# Side-chain substitutions in a nanobody designed against an S4 domain

The target was an RNA-binding S4 domain-containing protein from Cyanophyceae: MTPQDNSEKILPKTVPDTSQDSSIKLDQFLKWAGAVQTGGEAKLLIQSGEVKVNGKMETRRGRKLLEGDRISVMGERFIVKLAELKSET

The starting binder was a nanobody (VHH): QVQLVESGGGLVQAGGSLRLSCAASRSDITFELMGWYRQAPGKQRELVADIERDGNTLYADSVKGRFTIARDNAKNTAYLQMNSLKPEDTAVYYCNAVPSYPFSRSLWGQGTQVTVSS

Modelled complex:
């Protein structure tokens, strides 16, 4: 636990997943980013070959995404910024 | 309300150079990612290069060592220096920019033609 708001080095008291790695799966990311509404939509879109990661087609819905990964789908682009995955936004 | 204005395309002989620019119409919007795609006739649009706000770059294998991307964050402008151009680099080049937090739809420029003659 790191102190956040009451010192010179304030970090958020709540971290979304303190014991987990800094990744998110592709299907979860597409849903979180609003590119799809459901996991089923994400699965269909990914498995049909409509999604690229870092410029290359990706058909595995469980692909782990890392900080800075570039996602493109249906003319839209996203970049993975793991700090932006916090629920407060 | 924000548009990407592309410039710098044209006709050049193989081995030549061109510099593309892409400027956002507003300076008060921060872009996390700016870059270029290209599309040749009959082909899918493909990533050429992009650059994060902090300077991290990604290049397509086909352009590594020949193309250099840079950005001026104060002007909300990206630049693509294209050296050692080949006929296969002929395409419409589209600027793309991804706004910073929260995730927003990316923006596309209208494209600029680059033609490399042999």
């Amino acid at each position: 636990m790191t102190p956040q708001d009451n010192s010179e080095k304030i970090l958020p008291k709540t971290v979304p997943d303190t014991s987990q790695d800094s990744s998110i799966k592709l299907d979860q990311f597409l849903k979180w980013a609003g590119a799809v509404q459901t996991g089923g939509e994400a699965k269909l879109l990914i498995q049909s070959g409509e999604v690229k990661v870092n410029g290359k087609m990706e058909t595995r819905r469980g692909r782990k995404l890392l900080e800075g990964d570039r996602i493109s789908v249906m003319g839209e682009r996203f970049i993975v910024k793991l700090a932006e995955l916090k629920s407060e936004t | 309300q924000v548009q990407l204005v592309e410039s710098g395309g044209g006709l050049v002989q193989a081995g030549g150079s061109l510099r593309l620019s892409c400027a956002a119409s507003r300076s008060d919007i921060t872009f996390e990612l700016m870059g270029w795609y290209r599309q040749a006739p009959g082909k899918q649009r493909e990533l050429v290069a992009d650059i994060e706000r902090d300077g991290n770059t990604l290049y397509a294998d086909s352009v590594k060592g020949r193309f250099t991307i840079a950005r001026d964050n104060a002007k909300n402008t990206a630049y693509l220096q294209m050296n050692s151009l080949k006929p296969e680099d002929t395409a419409v080049y589209y600027c793309n920019a991804v706004p910073s937090y929260p995730f927003s739809r990316s923006l596309w420029g209208q494209g600029t033609q680059v033609t490399v003659s042999s």

The site lay on the target's strands and neighbouring loops. Its Arg70, Arg77 and Lys81 formed a basic patch, with hydrophobic Ile79 and acidic Glu76 nearby. The nanobody approached with its three complementarity-determining regions (CDRs) and part of its framework. Residues are numbered sequentially along each chain, not by an antibody scheme.

All structures and binding effects were computed rather than measured, and may be mistaken. Each round mutated the working design, the best variant up to that point, and was compared with it.

## Round 1: S106T

Ser106 in CDR3 hydrogen-bonded to the backbones of target Glu76 and Arg77 and rested against Arg77. S106T was predicted to stabilize the complex and entered the working design. Threonine kept these interactions and added a hydrogen bond and packing with Glu76, although binder Tyr101 left target Glu84. The extra methyl group probably improved the fit while preserving the hydroxyl.

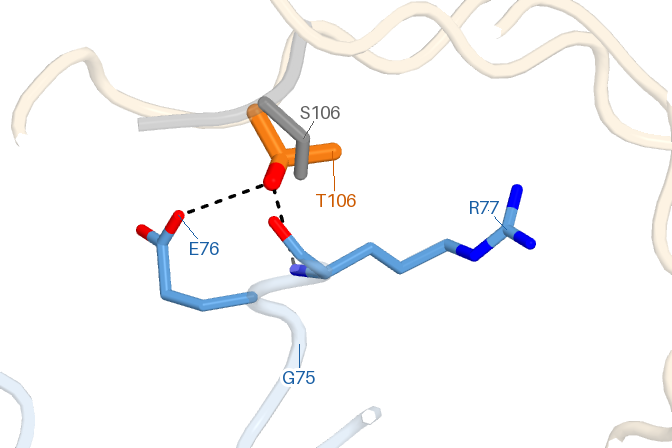
S106T beside target Gly75, Glu76 and Arg77, with the old side chain gray, the new one orange and target residues blue. Dashes in these pictures mark polar contacts in a single prediction; a bond that most other predictions lack is treated as absent in the text.

## Round 2: E32D and L58F

In the working design, Glu32 in CDR1 only grazed target Ile79 and Lys81, while Leu58 in CDR2 lay against Asn54 and Arg70. Given E32D and L58F, the variant was expected to fall short in binding and was set aside. Phe58 kept leucine's partners, but Asp32 sat near target Glu84, and binder Leu33 lost Arg77. Like-charge repulsion in this pose may have contributed, though neither mutation was isolated.

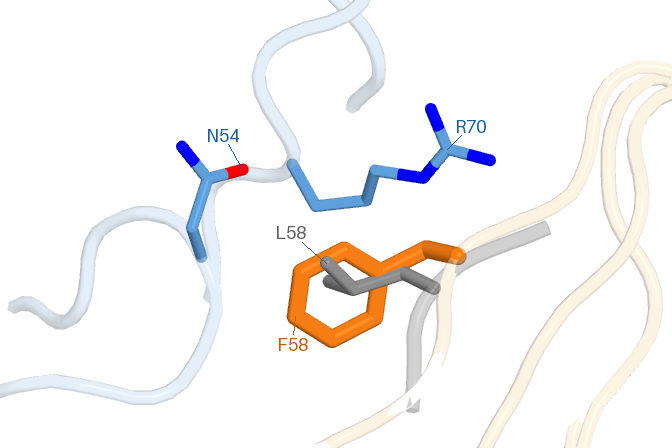
L58F with target Asn54 and Arg70.

## Round 3: L58V

L58V shortened the side chain spanning target Asn54 and Arg70. The result was a predicted loss of affinity. Valine reached only Arg70, and binder Asp50 and Thr106 lost packing against Arg70 and Arg77, respectively. Tyr101 gained contact with target Trp32 and Glu84, apparently without compensating. Leucine's reach seemed to matter, and it stayed.

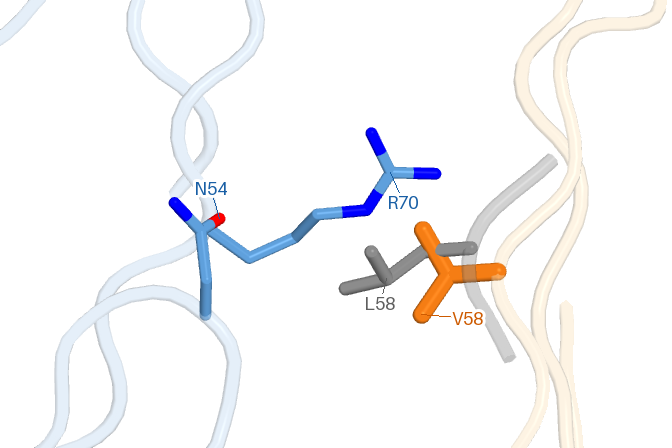
L58V with target Asn54 and Arg70.

## Round 4: S104T

Ser104 in CDR3 had no persistent contact with the target. In the model, S104T left the stability of the complex about unchanged, and it was not adopted. Threonine merely brushed target Glu76, so this position probably lay too far out for an added methyl group to matter.

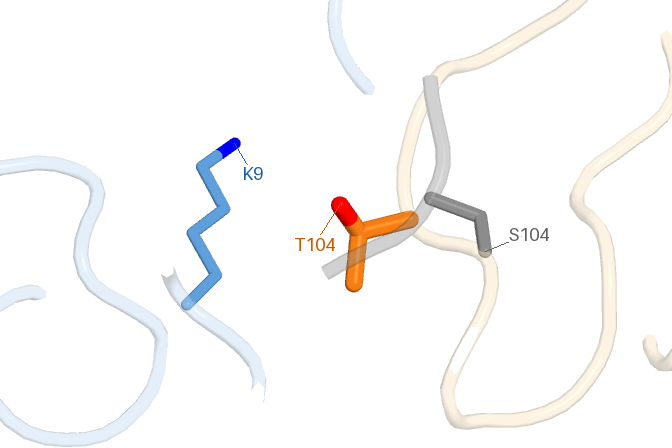
S104T and target Lys9, with the old binder superposed on the new pose.

## Round 5: D50I and N96I

Asp50 in CDR2 formed salt bridges with target Arg70 and Arg77, and Asn96 in CDR3 hydrogen-bonded to Arg77. With D50I and N96I, binding was expected to fall far below that of the working design, and both were dropped. The variant could not be placed reliably on the target. Isoleucine offers neither charge nor side-chain hydrogen bonds, so the arginines presumably lacked polar partners.

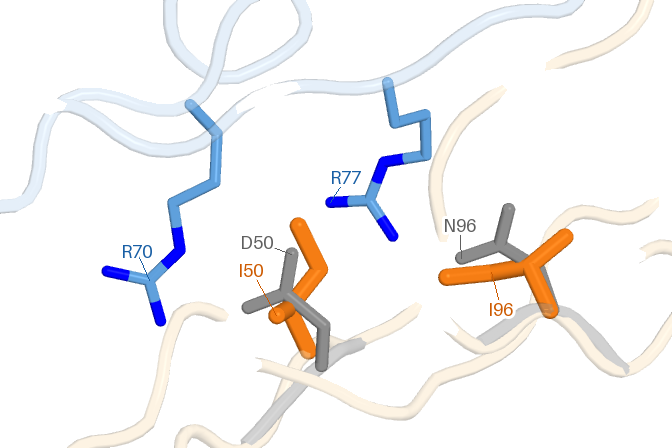
D50I and N96I near target Arg70 and Arg77, with the variant superposed on the earlier design's pose.

## Round 6: D50E and T57R

D50E lengthened the acid bridging target Arg70 and Arg77, while T57R replaced a CDR2 threonine that scarcely reached Arg70. A large loss of affinity was predicted, with no trustworthy binding geometry, and the pair was discarded. Glutamate may have overshot aspartate's position, or Arg57 may have repelled the basic patch; the two possibilities could not be separated.

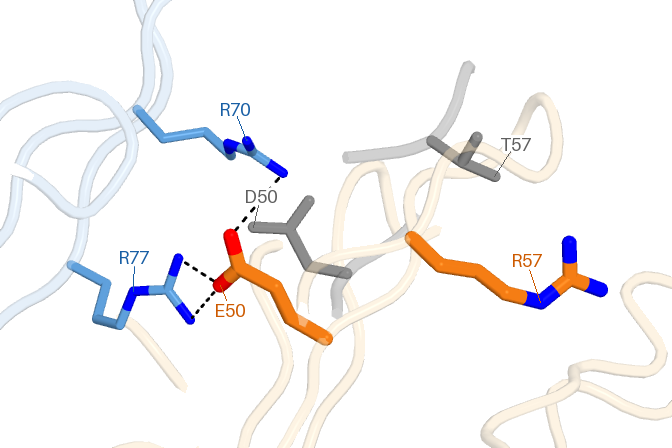
D50E and T57R with target Arg70 and Arg77.

## Round 7: T57I and T106Q

Thr57 lay at the fringe of target Arg70, whereas Thr106 was hydrogen-bonded to Glu76 and the Arg77 backbone. T57I with T106Q was predicted to destabilize the complex severely and was not kept. The pose was uncertain. Glutamine's length may have disrupted the close approach at position 106, although Ile57 could also have contributed.

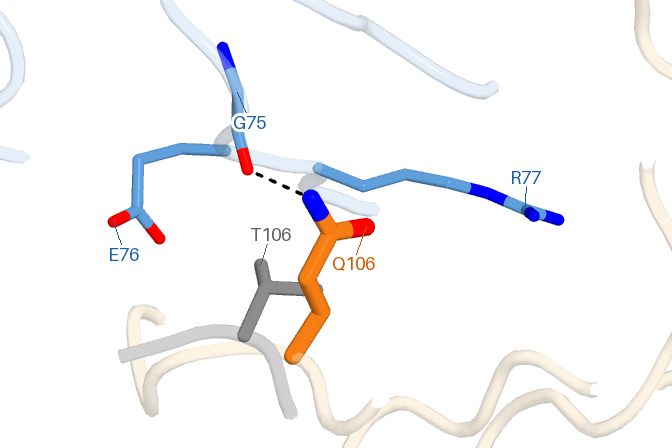
T106Q with target Gly75, Glu76 and Arg77.

## Round 8: R105K and T106N

Arg105 in CDR3 formed a salt bridge with target Glu76, which Thr106 also engaged. Given R105K and T106N, the variant was expected to bind less well, so the working design stood. Lysine preserved the salt bridge, but Asn106 only leaned on Arg77, without threonine's hydrogen bonds. Binder Trp108 also lost its bond to the Gly75 backbone, and Leu33 lost Arg77. This pattern pointed to position 106 without proving it responsible.

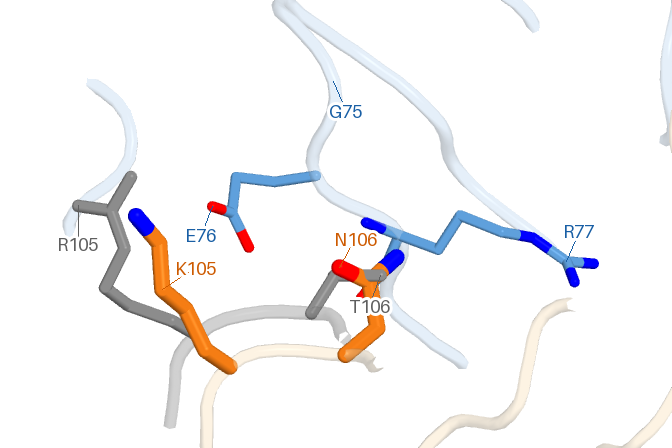
T106N and R105K with target Gly75, Glu76 and Arg77.

## Round 9: L33F and L58F

Leu33 in CDR1 nestled among target Arg70, Arg77 and Ile79, and Leu58 adjoined Asn54 and Arg70. L33F with L58F brought a steep predicted drop in affinity and was rejected. No dependable pose emerged. Because Phe58 had been accommodated in round 2, crowding by the ring at position 33 was the likelier cause.

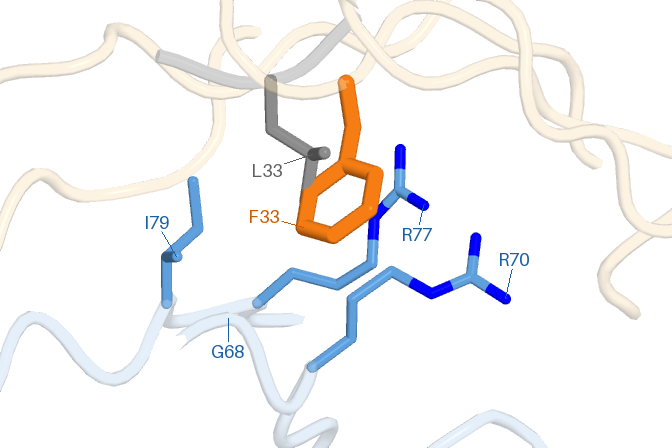
L33F with target Gly68, Arg70, Arg77 and Ile79.

## Round 10: V98I

Val98 in CDR3 rested on target Arg77. V98I was computed to destabilize the complex, and valine was retained. Isoleucine additionally reached target Phe78, but binder Leu33 lost Arg77 and Arg105 lost its salt bridge with Glu76. The larger side chain seemed to gain its contact by displacing others.

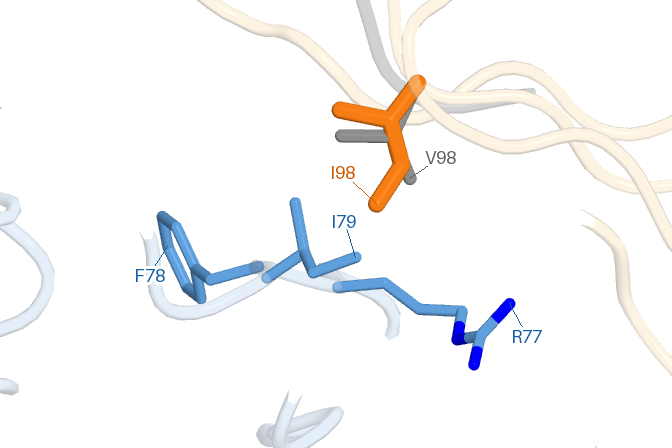
V98I with target Arg77, Phe78 and Ile79.

## Round 11: E52D and L58Y

Glu52 in CDR2 lay against target Arg70 and Ile79 and paired its charge with Arg70 and Lys81; Leu58 also touched Arg70, along with Asn54. With E52D and L58Y, the variant was expected to trail far behind in binding and was abandoned. Asp52 only skimmed Arg70 and Ile79, without salt bridges, and Tyr58 kept just Asn54. Together the mutations probably left Arg70 poorly covered.

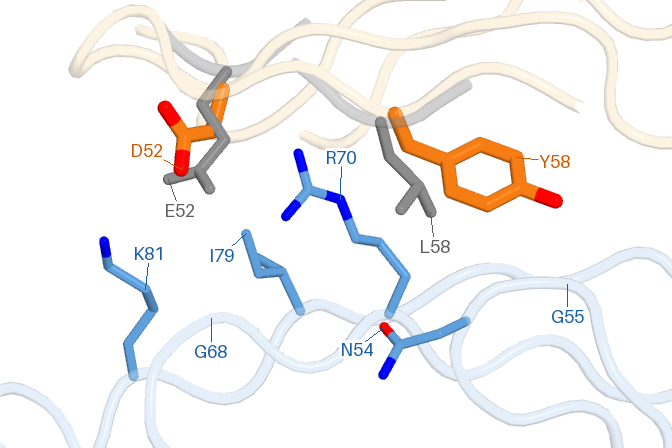
E52D and L58Y with target Asn54, Arg70, Ile79 and Lys81.

## Round 12: P102Y

Pro102 in CDR3 sat against target Trp32. P102Y gave a predicted decline in affinity and was not carried forward. Tyrosine found no lasting partner, and binder Leu33 lost Arg77. Proline restricts the backbone, so its removal may have altered the loop's shape as well as its packing.

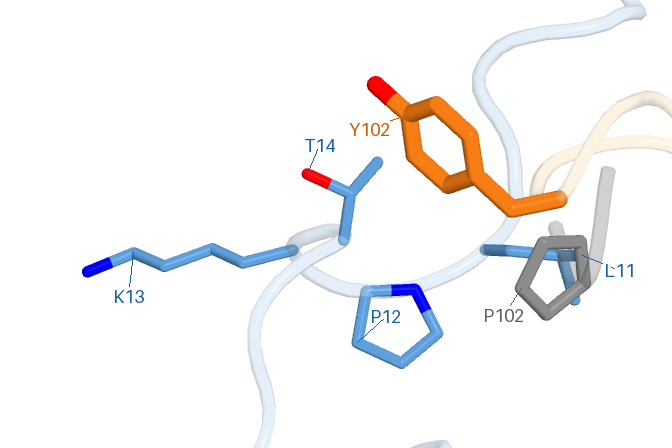
P102Y and target Leu11, Pro12, Lys13 and Thr14, with the old binder superposed on the new pose.

## Round 13: L33F

L33F was now introduced alone, replacing the leucine among target Arg70, Arg77 and Ile79. It was predicted to destabilize the complex greatly and was discarded. The binder again lacked a credible pose. This mutation therefore sufficed to account for round 9, probably because the space could not hold a rigid aromatic ring.

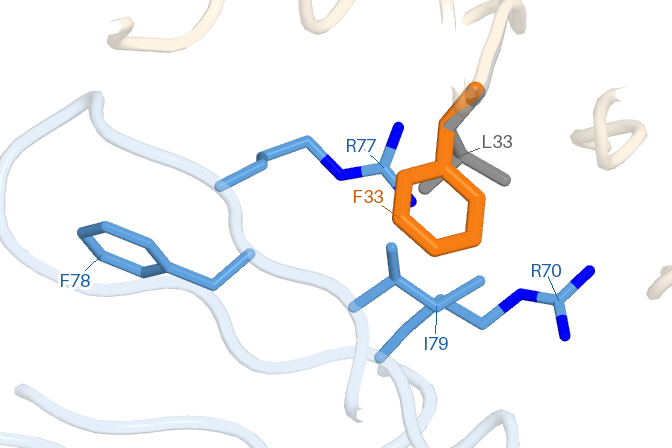
L33F near target Arg70, Arg77, Phe78 and Ile79, with the variant superposed on the earlier design's pose.

## Round 14: L33I and R105H

L33I moved the branch point of the side chain facing target Arg70, Arg77 and Ile79, and R105H replaced the arginine paired with Glu76. The variant was expected to bind far less well, so Leu33 and Arg105 remained. Its placement was unresolved. Position 33 may have required leucine's shape as well as its size, but the histidine prevented firm attribution.

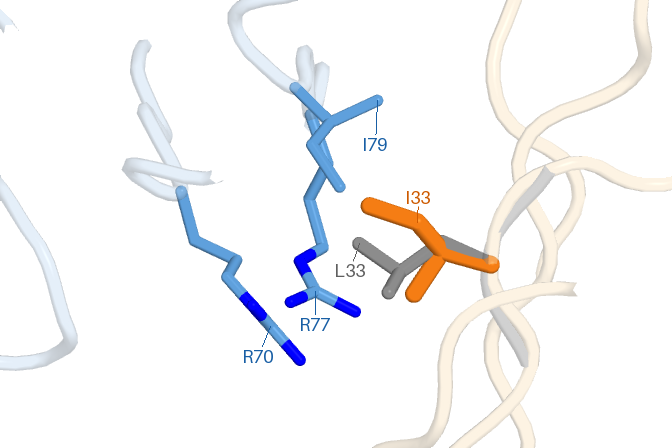
L33I near target Arg70, Arg77 and Ile79, with the variant superposed on the earlier design's pose.

## Round 15: L58Y and F103W

Leu58 contacted target Asn54 and Arg70, and Phe103 in CDR3 contacted target Ala33. L58Y with F103W produced a large predicted loss of affinity, and neither was kept. Tyr58 lay against Asn54 and hydrogen-bonded to its backbone but again missed Arg70, while Trp103 made no consistent contact. The new bond apparently could not offset the lost packing.

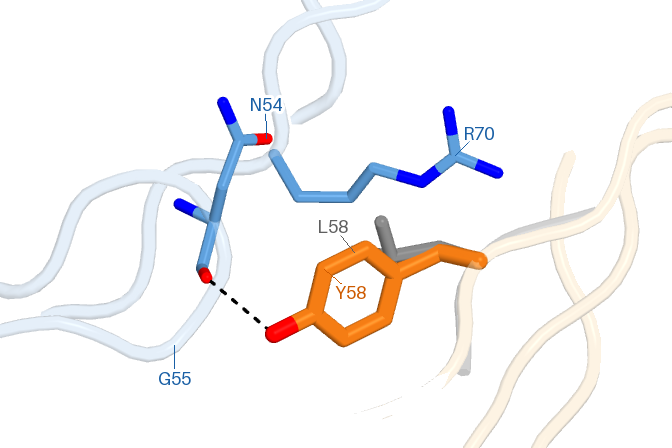
L58Y with target Asn54, Gly55 and Arg70.

## Round 16: L58V and T106S

L58V trimmed the contact residue for target Asn54 and Arg70, while T106S restored the original serine beside Glu76 and Arg77. The pair was modelled as strongly destabilizing and was dropped. Val58 again missed Asn54, and binder Asp50 lost packing with Arg70. Ser106 kept hydrogen bonds to Glu76 but lost threonine's packing and its bond to Arg77. Rounds 1 and 3 suggested that both mutations contributed.

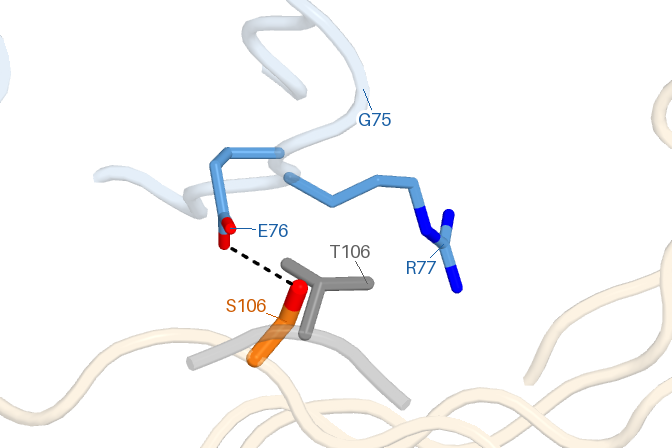
T106S with target Gly75, Glu76 and Arg77.

## Round 17: D50W

D50W alone replaced the aspartate linking target Arg70 and Arg77. The variant was expected to fall far short in binding and was rejected. As with every replacement of Asp50, no reliable complex was obtained. Tryptophan removed the charge and added bulk where a compact acid appeared to be needed.

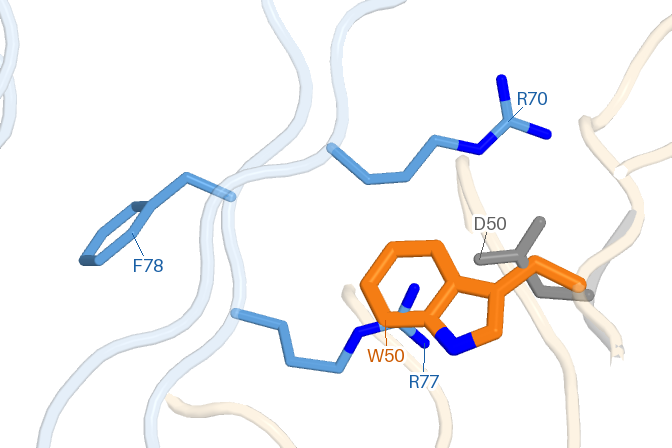
D50W near target Arg70, Arg77 and Phe78, with the variant superposed on the earlier design's pose.

## Round 18: E32D and E52L

Glu32 only grazed target Ile79 and Lys81, while Glu52 covered Arg70 and Ile79 and formed salt bridges with Arg70 and Lys81. E32D with E52L gave a predicted affinity gain, and both joined the working design. Leu52 kept the packing, and Asp32 took over the pairing with Lys81. Binder Asn56 gained a hydrogen bond to Arg70, and Val98 reached Ile79.

The mutations may have divided the work, with leucine suiting hydrophobic Ile79 and aspartate supplying the charge. Since Asp32 had sat near Glu84 in round 2, its role seemed to depend on context.

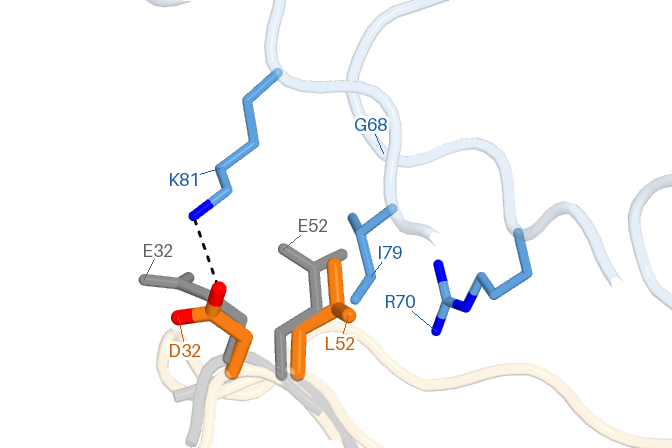
E52L and E32D with target Gly68, Arg70, Ile79 and Lys81.

## Round 19: N96D and R105H

Asn96 hydrogen-bonded to target Arg77, and Arg105 formed a salt bridge with Glu76. N96D with R105H was predicted to stabilize the complex, and both were adopted. Asp96 made a salt bridge with Arg77, against which binder Asp50 now also packed. His105 lay against Glu76 and hydrogen-bonded to it. Adding charge without changing shape at position 96 plausibly helped, though neither mutation was tested alone.

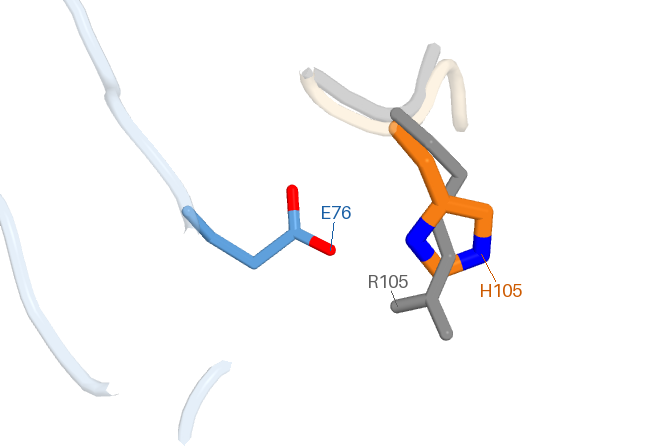
R105H with target Glu76.

## The resulting design

The best design overall carried E32D, E52L, N96D, R105H and S106T: QVQLVESGGGLVQAGGSLRLSCAASRSDITFDLMGWYRQAPGKQRELVADILRDGNTLYADSVKGRFTIARDNAKNTAYLQMNSLKPEDTAVYYCDAVPSYPFSHTLWGQGTQVTVSS

It was predicted to bind far better than the starting nanobody, and its interface was modelled with confidence. The framework also contributed, with Tyr37 hydrogen-bonding to target Arg77, Leu47 touching Gly55, Asp61 pairing with Lys56 and Trp108 bonding to the Gly75 backbone.

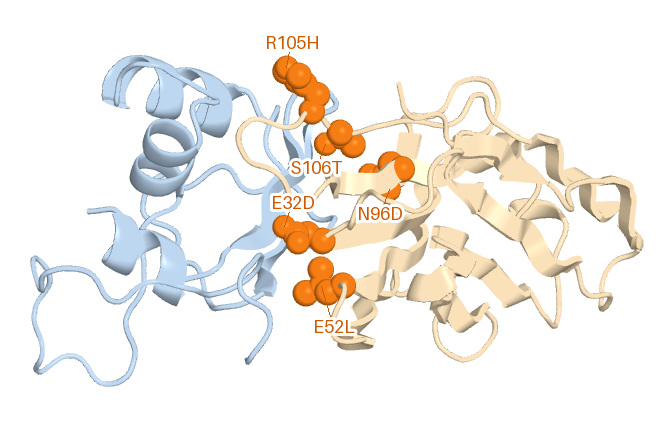
The whole final complex, with the target pale blue, the binder pale orange and side chains that differ from the start as orange spheres.

## What the target wants from a binder

The predictions favored short acids facing the basic patch: binder Asp50 between target Arg70 and Arg77, Asp96 at Arg77, and Asp32 at Lys81 when accompanied by Leu52. Around these charges they favored closely fitted aliphatic side chains, namely Leu33, Leu52 and Val98 over Ile79 and the arginines, and Leu58 spanning Asn54 and Arg70. Beside Glu76 they favored threonine at position 106, with its hydroxyl and methyl groups, and accommodated histidine at 105 alongside Asp96.

The predictions argued against replacing Asp50 or Pro102, enlarging Leu33 or Val98, and shortening Leu58. Aromatic rings at position 58 and amides at 106 were also disfavored, though only in combination with other mutations. An added contact brought no predicted benefit when it came at the expense of those around Arg70, Glu76 and Arg77.